# Designing an antibody against a cupin domain-containing protein

The target is a cupin domain-containing protein: MSAGIYVLPPGATDNQSPHKEDEIYYVVRGKSKMRLGREERSISQGDVIFVEKNLEHRFFDIAEELVLLVVFAPAESG

The starting antibody Fv, numbered sequentially along each chain: VH: EVQLVESGGGLVQPGGSLRLSCAASGFDYDYYFMHWVRQAPGKGLEWVASIDTWGDNTYYADSVKGRFTISADTSKNTAYLQMNSLRAEDTAVYYCARFSNHGLYGYKVYWGQGTLVTVSS VL: DIQMTQSPSSLSASVGDRVTITCRASQSISYFLAWYQQKPGKAPKLLIYSASILASGVPSRFSGSRSGTDFTLTISSLQPEDFATYYCQQFLTALWTFGQGTKVEIK

Structure prediction before any mutation:
Amino acid sequence: MSAGIYVLPPGATDNQSPHKEDEIYYVVRGKSKMRLGREERSISQGDVIFVEKNLEHRFFDIAEELVLLVVFAPAESG
Amino acid sequence: EVQLVESGGGLVQPGGSLRLSCAASGFDYDYYFMHWVRQAPGKGLEWVASIDTWGDNTYYADSVKGRFTISADTSKNTAYLQMNSLRAEDTAVYYCARFSNHGLYGYKVYWGQGTLVTVSS
Amino acid sequence: DIQMTQSPSSLSASVGDRVTITCRASQSISYFLAWYQQKPGKAPKLLIYSASILASGVPSRFSGSRSGTDFTLTISSLQPEDFATYYCQQFLTALWTFGQGTKVEIK
Repeated sequence: MSAGIYVLPPGATDNQSPHKEDEIYYVVRGKSKMRLGREERSISQGDVIFVEKNLEHRFFDIAEELVLLVVFAPAESG
Repeated sequence: EVQLVESGGGLVQPGGSLRLSCAASGFDYDYYFMHWVRQAPGKGLEWVASIDTWGDNTYYADSVKGRFTISADTSKNTAYLQMNSLRAEDTAVYYCARFSNHGLYGYKVYWGQGTLVTVSS
Repeated sequence: DIQMTQSPSSLSASVGDRVTITCRASQSISYFLAWYQQKPGKAPKLLIYSASILASGVPSRFSGSRSGTDFTLTISSLQPEDFATYYCQQFLTALWTFGQGTKVEIK
């Protein structure tokens, strides 16, 4: 298991590709939209988001700077 | 293991057209950003265009907007740059770069070898 | 658009010298800054990403730092293979921009 901080200011492009690891995001602060596979939802401070391995996901329309706690399980391989 | 190969460069007259290809192999994922970056002889690197292959969002430098079109066929692992109304100042080596990023440590970039485009009368 | 102003445009140095190259962003780009090395006839090679993180296989004599919108690439003891052109590049947005480049030459 590994953890980190991912910061996306307003105007940033989230350049993610699918990950080999399951991951959880916790929204420490900020506001945006998120696409998970075929679904879109709004996210804001306090949300917990599970992303299963290999699922496409992107944060977009970042209204307030996003600060995300990211936890990978197993540890991020690269 | 991982490889990007550009092709389609050559000599063309002003006002002409070329289509560049960037063929990828060795990748185990289909969604990414692809960028075209050019370098005129003796000059610096200049970003030209980008595509997000998830959702097919496209982005262009002002210098090429309206003349160039970026596209991708993920089933063939290939990105394209259609270049129309070519001008002498478009003469450059054109590189493709495959890009993804997440967090501080998730930066991944791969470059091709480049293909030369010469626009001359 | 985000502009990257890189300086100097060129410098002459001897093997063993400490070399410093700077890059300034026209607006905040957080840590979304990379440094590349390029030799004639070759594609750019990644040195530093996320402002300060050394890419795999890059010698530890290379380092990057950030102060606000000012970014610095440092080569602590220049080696013969380090004579090349260096570029900074922002990747905050999909509209990439590069600095103008710094050519490092043998004195």

All structures and outcomes here are computed predictions, with no experimental confirmation.

## Heavy CDR3 and its neighbors

The first design makes the changes heavy N101->Q and G103->P. The asparagine forms backbone hydrogen bonds with target N15 and Q16, while the glycine only grazes target Y6. After these changes, the binder is predicted to bind more tightly.

The glutamine hydrogen bonds to target Y6 and N15, and the proline rests against target Y6, Q16 and F72. A longer polar reach and a stiffer loop could both help. The pair is carried forward as the best design so far.

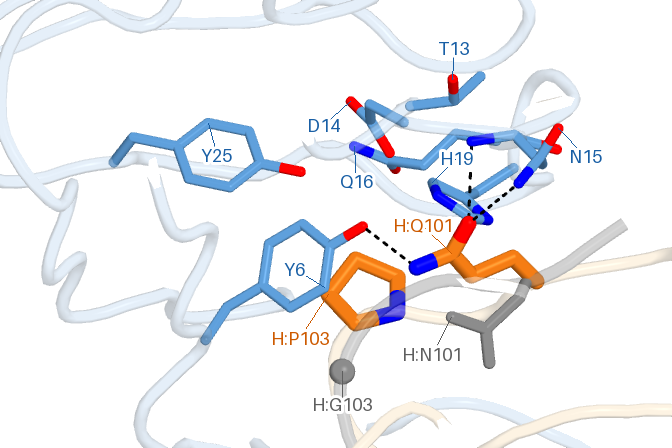
Heavy N101->Q and G103->P near target Y6, N15 and Q16, with old side chains in gray, new ones in orange and target residues in blue. The close-ups each come from a single predicted structure, whose polar contacts are dashed; the discussion ignores those that don't recur across predictions.

Next come heavy F33->W, H102->R and L104->G. The phenylalanine touches target T13, N15 and R58, the histidine meets target H19, F72 and E76, and the leucine covers target S2, A3, G4, V70 and F72. This combination is predicted to disfavor binding.

The tryptophan keeps the same partners and the arginine forms salt bridges with target E21 and E76, but the glycine leaves the leucine's patch mostly bare. New charge pairs do not guarantee a better design.

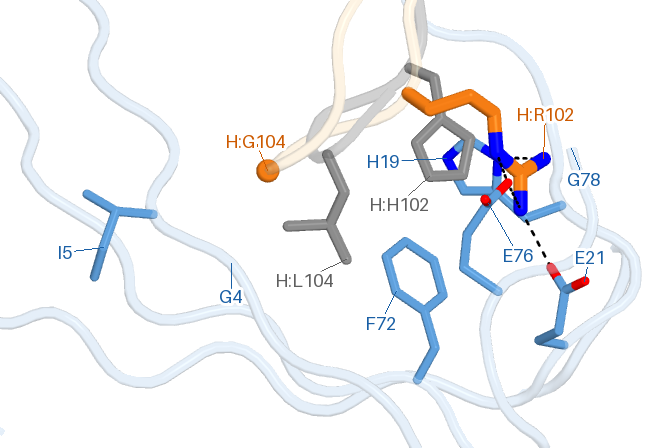
Heavy H102->R and L104->G near target G4, H19, E21 and E76.

Another design makes just heavy F33->W and L104->G, again replacing the ring beside target R58 and the leucine over target V70 and F72. The computed verdict is reduced binding relative to the best design so far.

The arginine is therefore not needed for a setback. The larger ring finds no new partners and the leucine's packing disappears, so either change could be responsible.

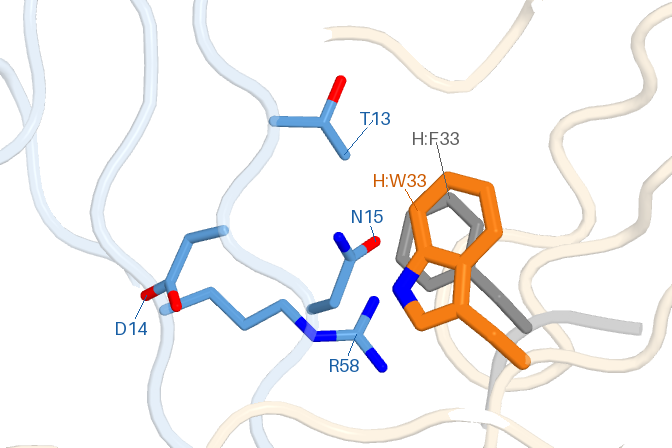
Heavy F33->W beside target T13, D14, N15 and R58.

## Heavy CDR1 and the CDR3 loops

Heavy Y31->L replaces a tyrosine lying against target E56. With it, light L92->G replaces a leucine that touches target P9 and A12 and pairs backbones with target T13. Should both be made, recognition of the target is expected to deteriorate sharply.

The new heavy leucine finds no lasting contact, the glycine only skims the surface, and light A94 loses its hydrogen bond to target T13. Besides removing packing, glycine may loosen the light loop.

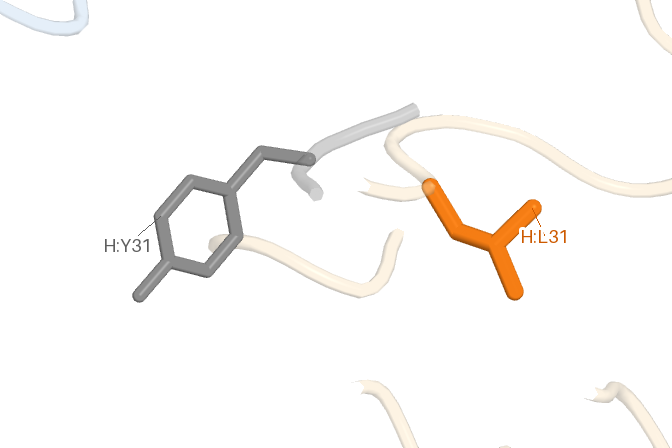
Heavy Y31->L, with the old binder laid onto the new pose and no target residue close enough to draw.

The next design combines heavy Y32->P, Q101->H and L104->F. The tyrosine scarcely reaches target R58, the glutamine bonds to target Y6 and N15, and the leucine covers the patch around target V70. After these changes, the binder is predicted to bind about as before, and they are not kept.

The proline meets target N15, Q16 and S17, and the phenylalanine adds target V71. However, the histidine lacks the bond to target Y6, and heavy Y31 and F33 lose contacts. Gains and losses plausibly cancel.

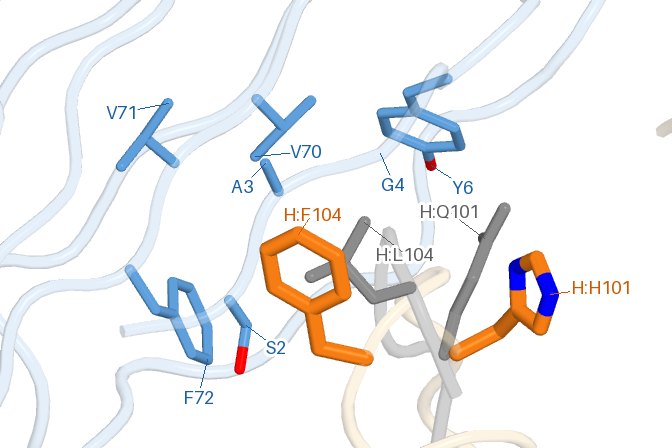
Heavy L104->F and Q101->H near target Y6, V70, V71 and F72.

## Around target R58, N15 and E76

Heavy D52->N alters a CDR2 aspartate that forms a salt bridge with target R58, while heavy Q101->M alters the glutamine bonded to target Y6 and N15. Together they are predicted to strongly disfavor binding.

The complex cannot be modelled reliably, so the new contacts are unknown. Chemistry suggests two possible costs: asparagine lacks the charge that complements arginine, and methionine cannot reproduce glutamine's side-chain hydrogen bonds.

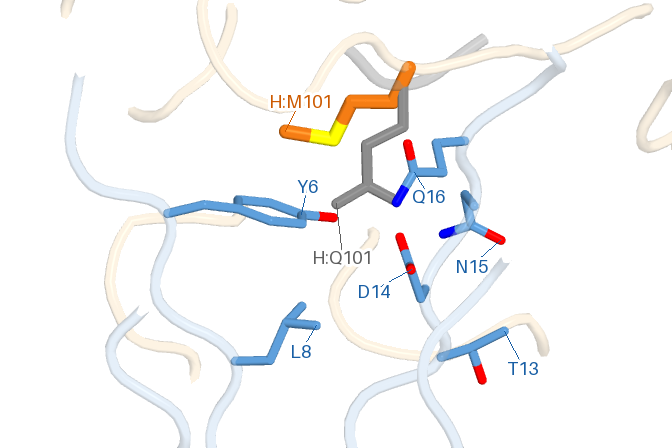
Heavy Q101->M with target Y6, N15 and Q16.

Heavy H102->T is paired with light A94->Q. The histidine sits against target H19, F72 and E76, and the alanine's backbone bonds to target T13. The predicted verdict is essentially unchanged binding, so the best design so far stands.

The threonine hydrogen bonds to target E76, and the glutamine both touches and bonds to target T13. These sites seem to tolerate polar replacements that keep hold of their main partners.

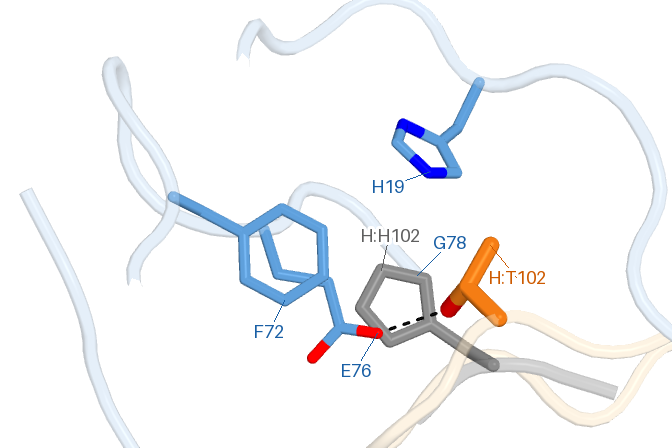
Heavy H102->T among target H19, F72, E76 and G78.

## The target's strands

Three changes now fall within heavy CDR3: F99->P, S100->V and L104->G. The phenylalanine touches target N15, the serine has no stable partner, and the leucine covers the strands bearing target G4 and V70. With all three made, recognition is expected to improve, and this becomes the best design so far.

The proline still meets target N15, while the valine and glycine make only glancing contact. That does not readily explain the gain, though proline and valine might favor a useful loop shape. Heavy L104->G also appears in two losing designs, so either its effect depends on its neighbors or other changes outweigh it.

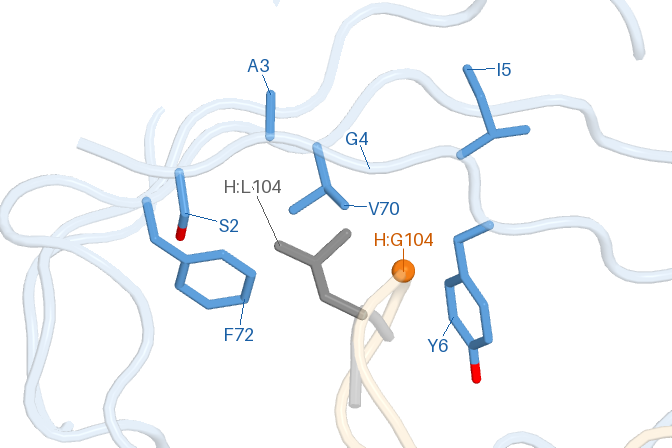
Heavy L104->G over target S2, A3, G4, V70 and F72.

On that background come heavy G55->M and Y105->H. The glycine, in CDR2, just brushes target R35 and R58, and the tyrosine leans on target E76. After these changes, the binder is predicted to bind more tightly, and both are carried forward.

The methionine lies against target R35 and F60, where a flexible, nonpolar chain suits an arginine's stalk and an aromatic ring. The histidine keeps target E76, adds packing with S2, A3 and F72, and hydrogen bonds to target S2 and the A3 backbone. Either change may supply the benefit.

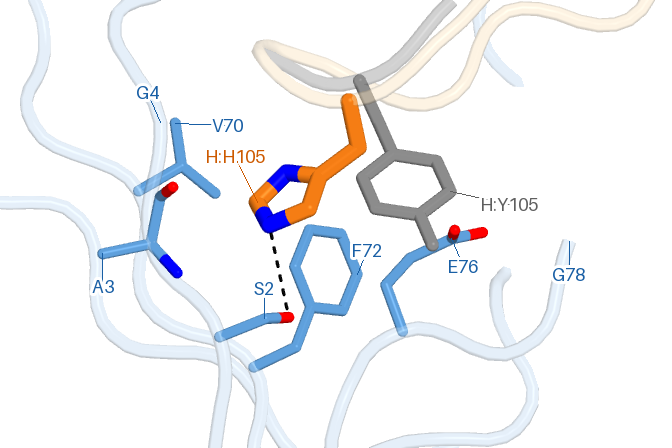
Heavy Y105->H near target S2, A3, F72 and E76.

## Heavy CDR1 and the surface around target Y6

The next design makes heavy Y29->H, heavy P103->I and light L92->W. The tyrosine hydrogen bonds to target N54 and the backbone of target H19 and K20. The proline nestles among target Y6, Q16, H19 and V70, and the leucine touches target P9 and A12. In the prediction, the set strongly disfavors binding.

The histidine makes none of the tyrosine's hydrogen bonds, perhaps because it is shorter. The isoleucine trades target Q16 and H19 for Y25, and heavy Q101 loses its bond to target N15. The tryptophan retains the leucine's contacts, so suspicion falls more on the heavy changes.

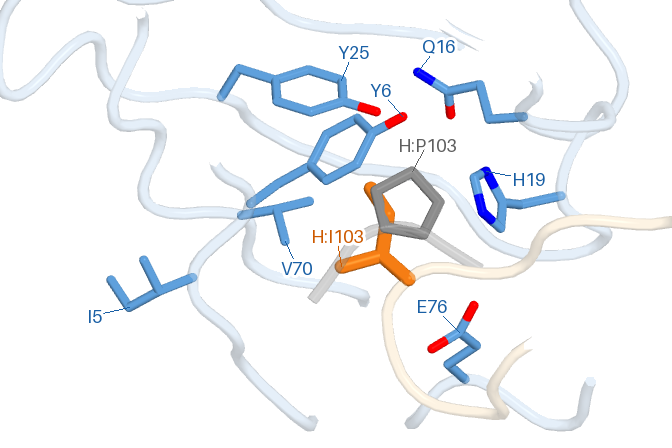
Heavy P103->I among target Y6, Q16, H19, Y25 and V70.

Heavy Y32->D, D52->S and P103->T replace a tyrosine that grazes target S17 and R58, the aspartate paired with target R58, and the proline beside target Y6. The computed verdict is greatly reduced binding.

The serine loses the salt bridge, and the new aspartate forms its own with target R58. The threonine gives up target H19 and V70. A relocated charge may be a poor substitute, or losing the proline may outweigh it.

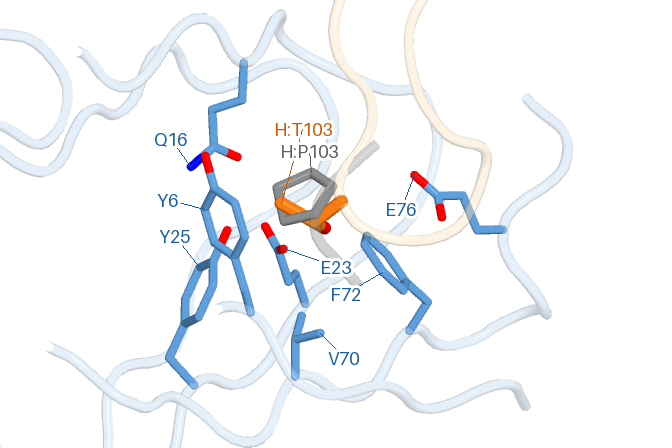
Heavy P103->T near target Y6, Q16 and V70.

## Heavy CDR2 and the CDR1 loops

Heavy W54->K comes with light Y31->I. The tryptophan spans target R35, G37, E56, H57 and R58, while the tyrosine touches target V7 and bonds to its backbone. Should both be made, recognition is predicted to deteriorate markedly.

The lysine gains a salt bridge with target E56 but covers much less surface, and the isoleucine makes no lasting contact. A slender charged chain probably cannot replace the broad ring, although the light change may also contribute.

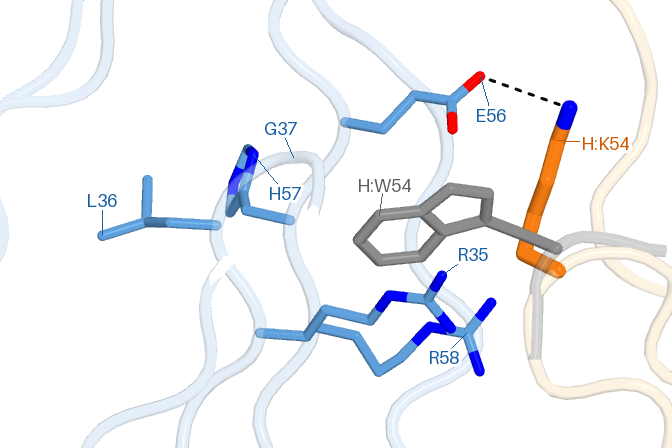
Heavy W54->K beside target R35, E56, H57 and R58.

Another design combines heavy D28->Q, Y32->W and D52->Q. The aspartates form salt bridges with target K20 and R58, respectively, and the tyrosine sits at the fringe of the interface. After these changes, the binder is expected to bind far more loosely.

Both salt bridges vanish, and the tryptophan hardly reaches the target. Every design replacing heavy D52 fares much worse, which suggests that its charge matters, though it is never changed alone.

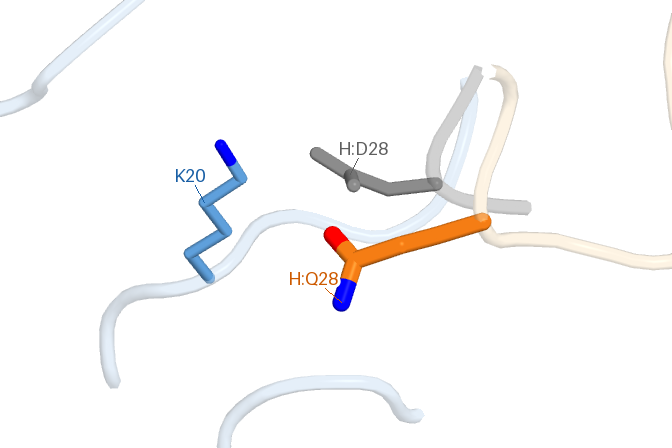
Heavy D28->Q next to target K20.

## The target loop from P9 to N15

Heavy P99->H joins light L92->H and A94->F. The proline now only skims target N15, the leucine touches target P9 and A12, and both light residues bond to target T13 through their backbones. The combination is predicted to strongly disfavor binding.

The heavy histidine gains a bond to the backbone of target N15, but the light histidine loses target P9. The phenylalanine touches target T13 and N15 without the alanine's hydrogen bond. Heavy Y29 also loses bonds, so the added bulk may shift how the antibody sits.

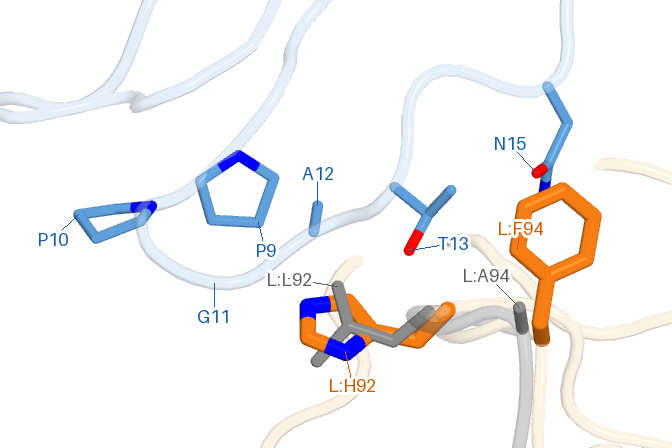
Light L92->H and A94->F along target P9, A12, T13 and N15.

Heavy F33->A is tried with light S30->L. The phenylalanine lies across target T13, N15 and R58, and the serine brushes target P9. The predicted verdict is much weaker binding.

The leucine settles against target P9, but the alanine retains only target N15, and heavy Q101 loses its hold on that residue. Losing the ring is the likelier cause, since it may support neighboring contacts as well as its own.

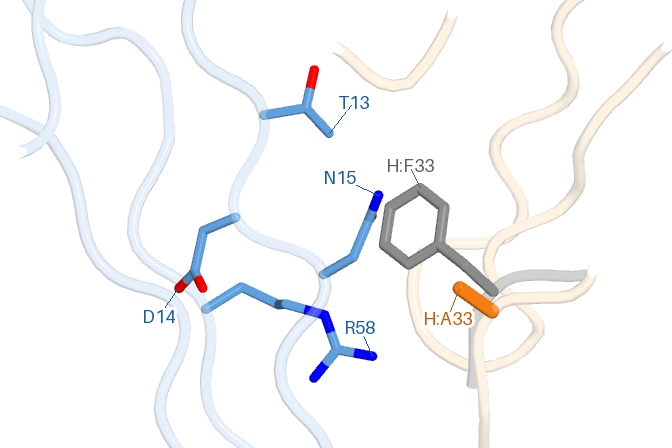
Heavy F33->A beside target T13, D14, N15 and R58.

## What this target wants from a binder

The best design overall carries heavy G55->M, F99->P, S100->V, N101->Q, G103->P, L104->G and Y105->H. It is predicted to bind far better than the starting antibody, with a confidently modelled interface.

Its sequence: VH: EVQLVESGGGLVQPGGSLRLSCAASGFDYDYYFMHWVRQAPGKGLEWVASIDTWMDNTYYADSVKGRFTISADTSKNTAYLQMNSLRAEDTAVYYCARPVQHPGHGYKVYWGQGTLVTVSS VL: DIQMTQSPSSLSASVGDRVTITCRASQSISYFLAWYQQKPGKAPKLLIYSASILASGVPSRFSGSRSGTDFTLTISSLQPEDFATYYCQQFLTALWTFGQGTKVEIK

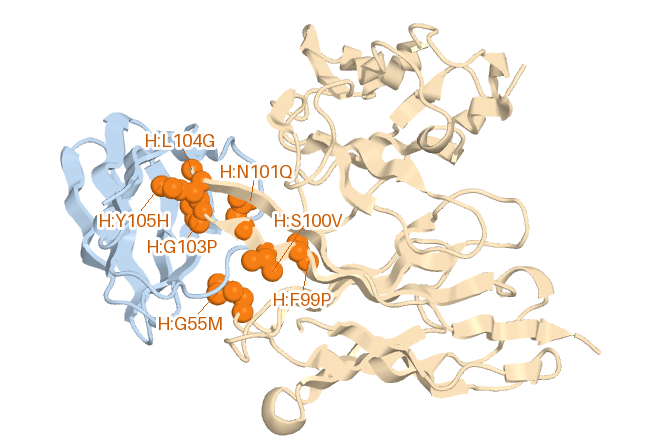
The final complex, with the target in pale blue, the binder in pale orange and side chains that differ from the start as orange spheres.

Because the changes come in groups, preferences at single positions are inferences. The predictions favor surrounding target R58 with an acid at heavy D52 and aromatic rings at heavy F33 and W54, with nonpolar heavy M55 reaching target F60. They also favor acidic heavy D28 opposite target K20, and tyrosines at heavy positions 29 and 31.

In heavy CDR3, the favored pattern is a polar Q101 for target N15, a compact P103 against target Y6, and a hydrogen-bonding H105 for target S2 and A3. Heavy P99, V100 and G104 are best taken as a set, while heavy position 102 appears to tolerate threonine. On the light chain, the predictions favor Y31 against target V7, a nonpolar L92 against target P9, and intact hydrogen bonds to target T13.

They argue against neutralizing the two aspartates, trimming the contacting rings of heavy CDR1 and CDR2, and giving up established packing for a new salt bridge.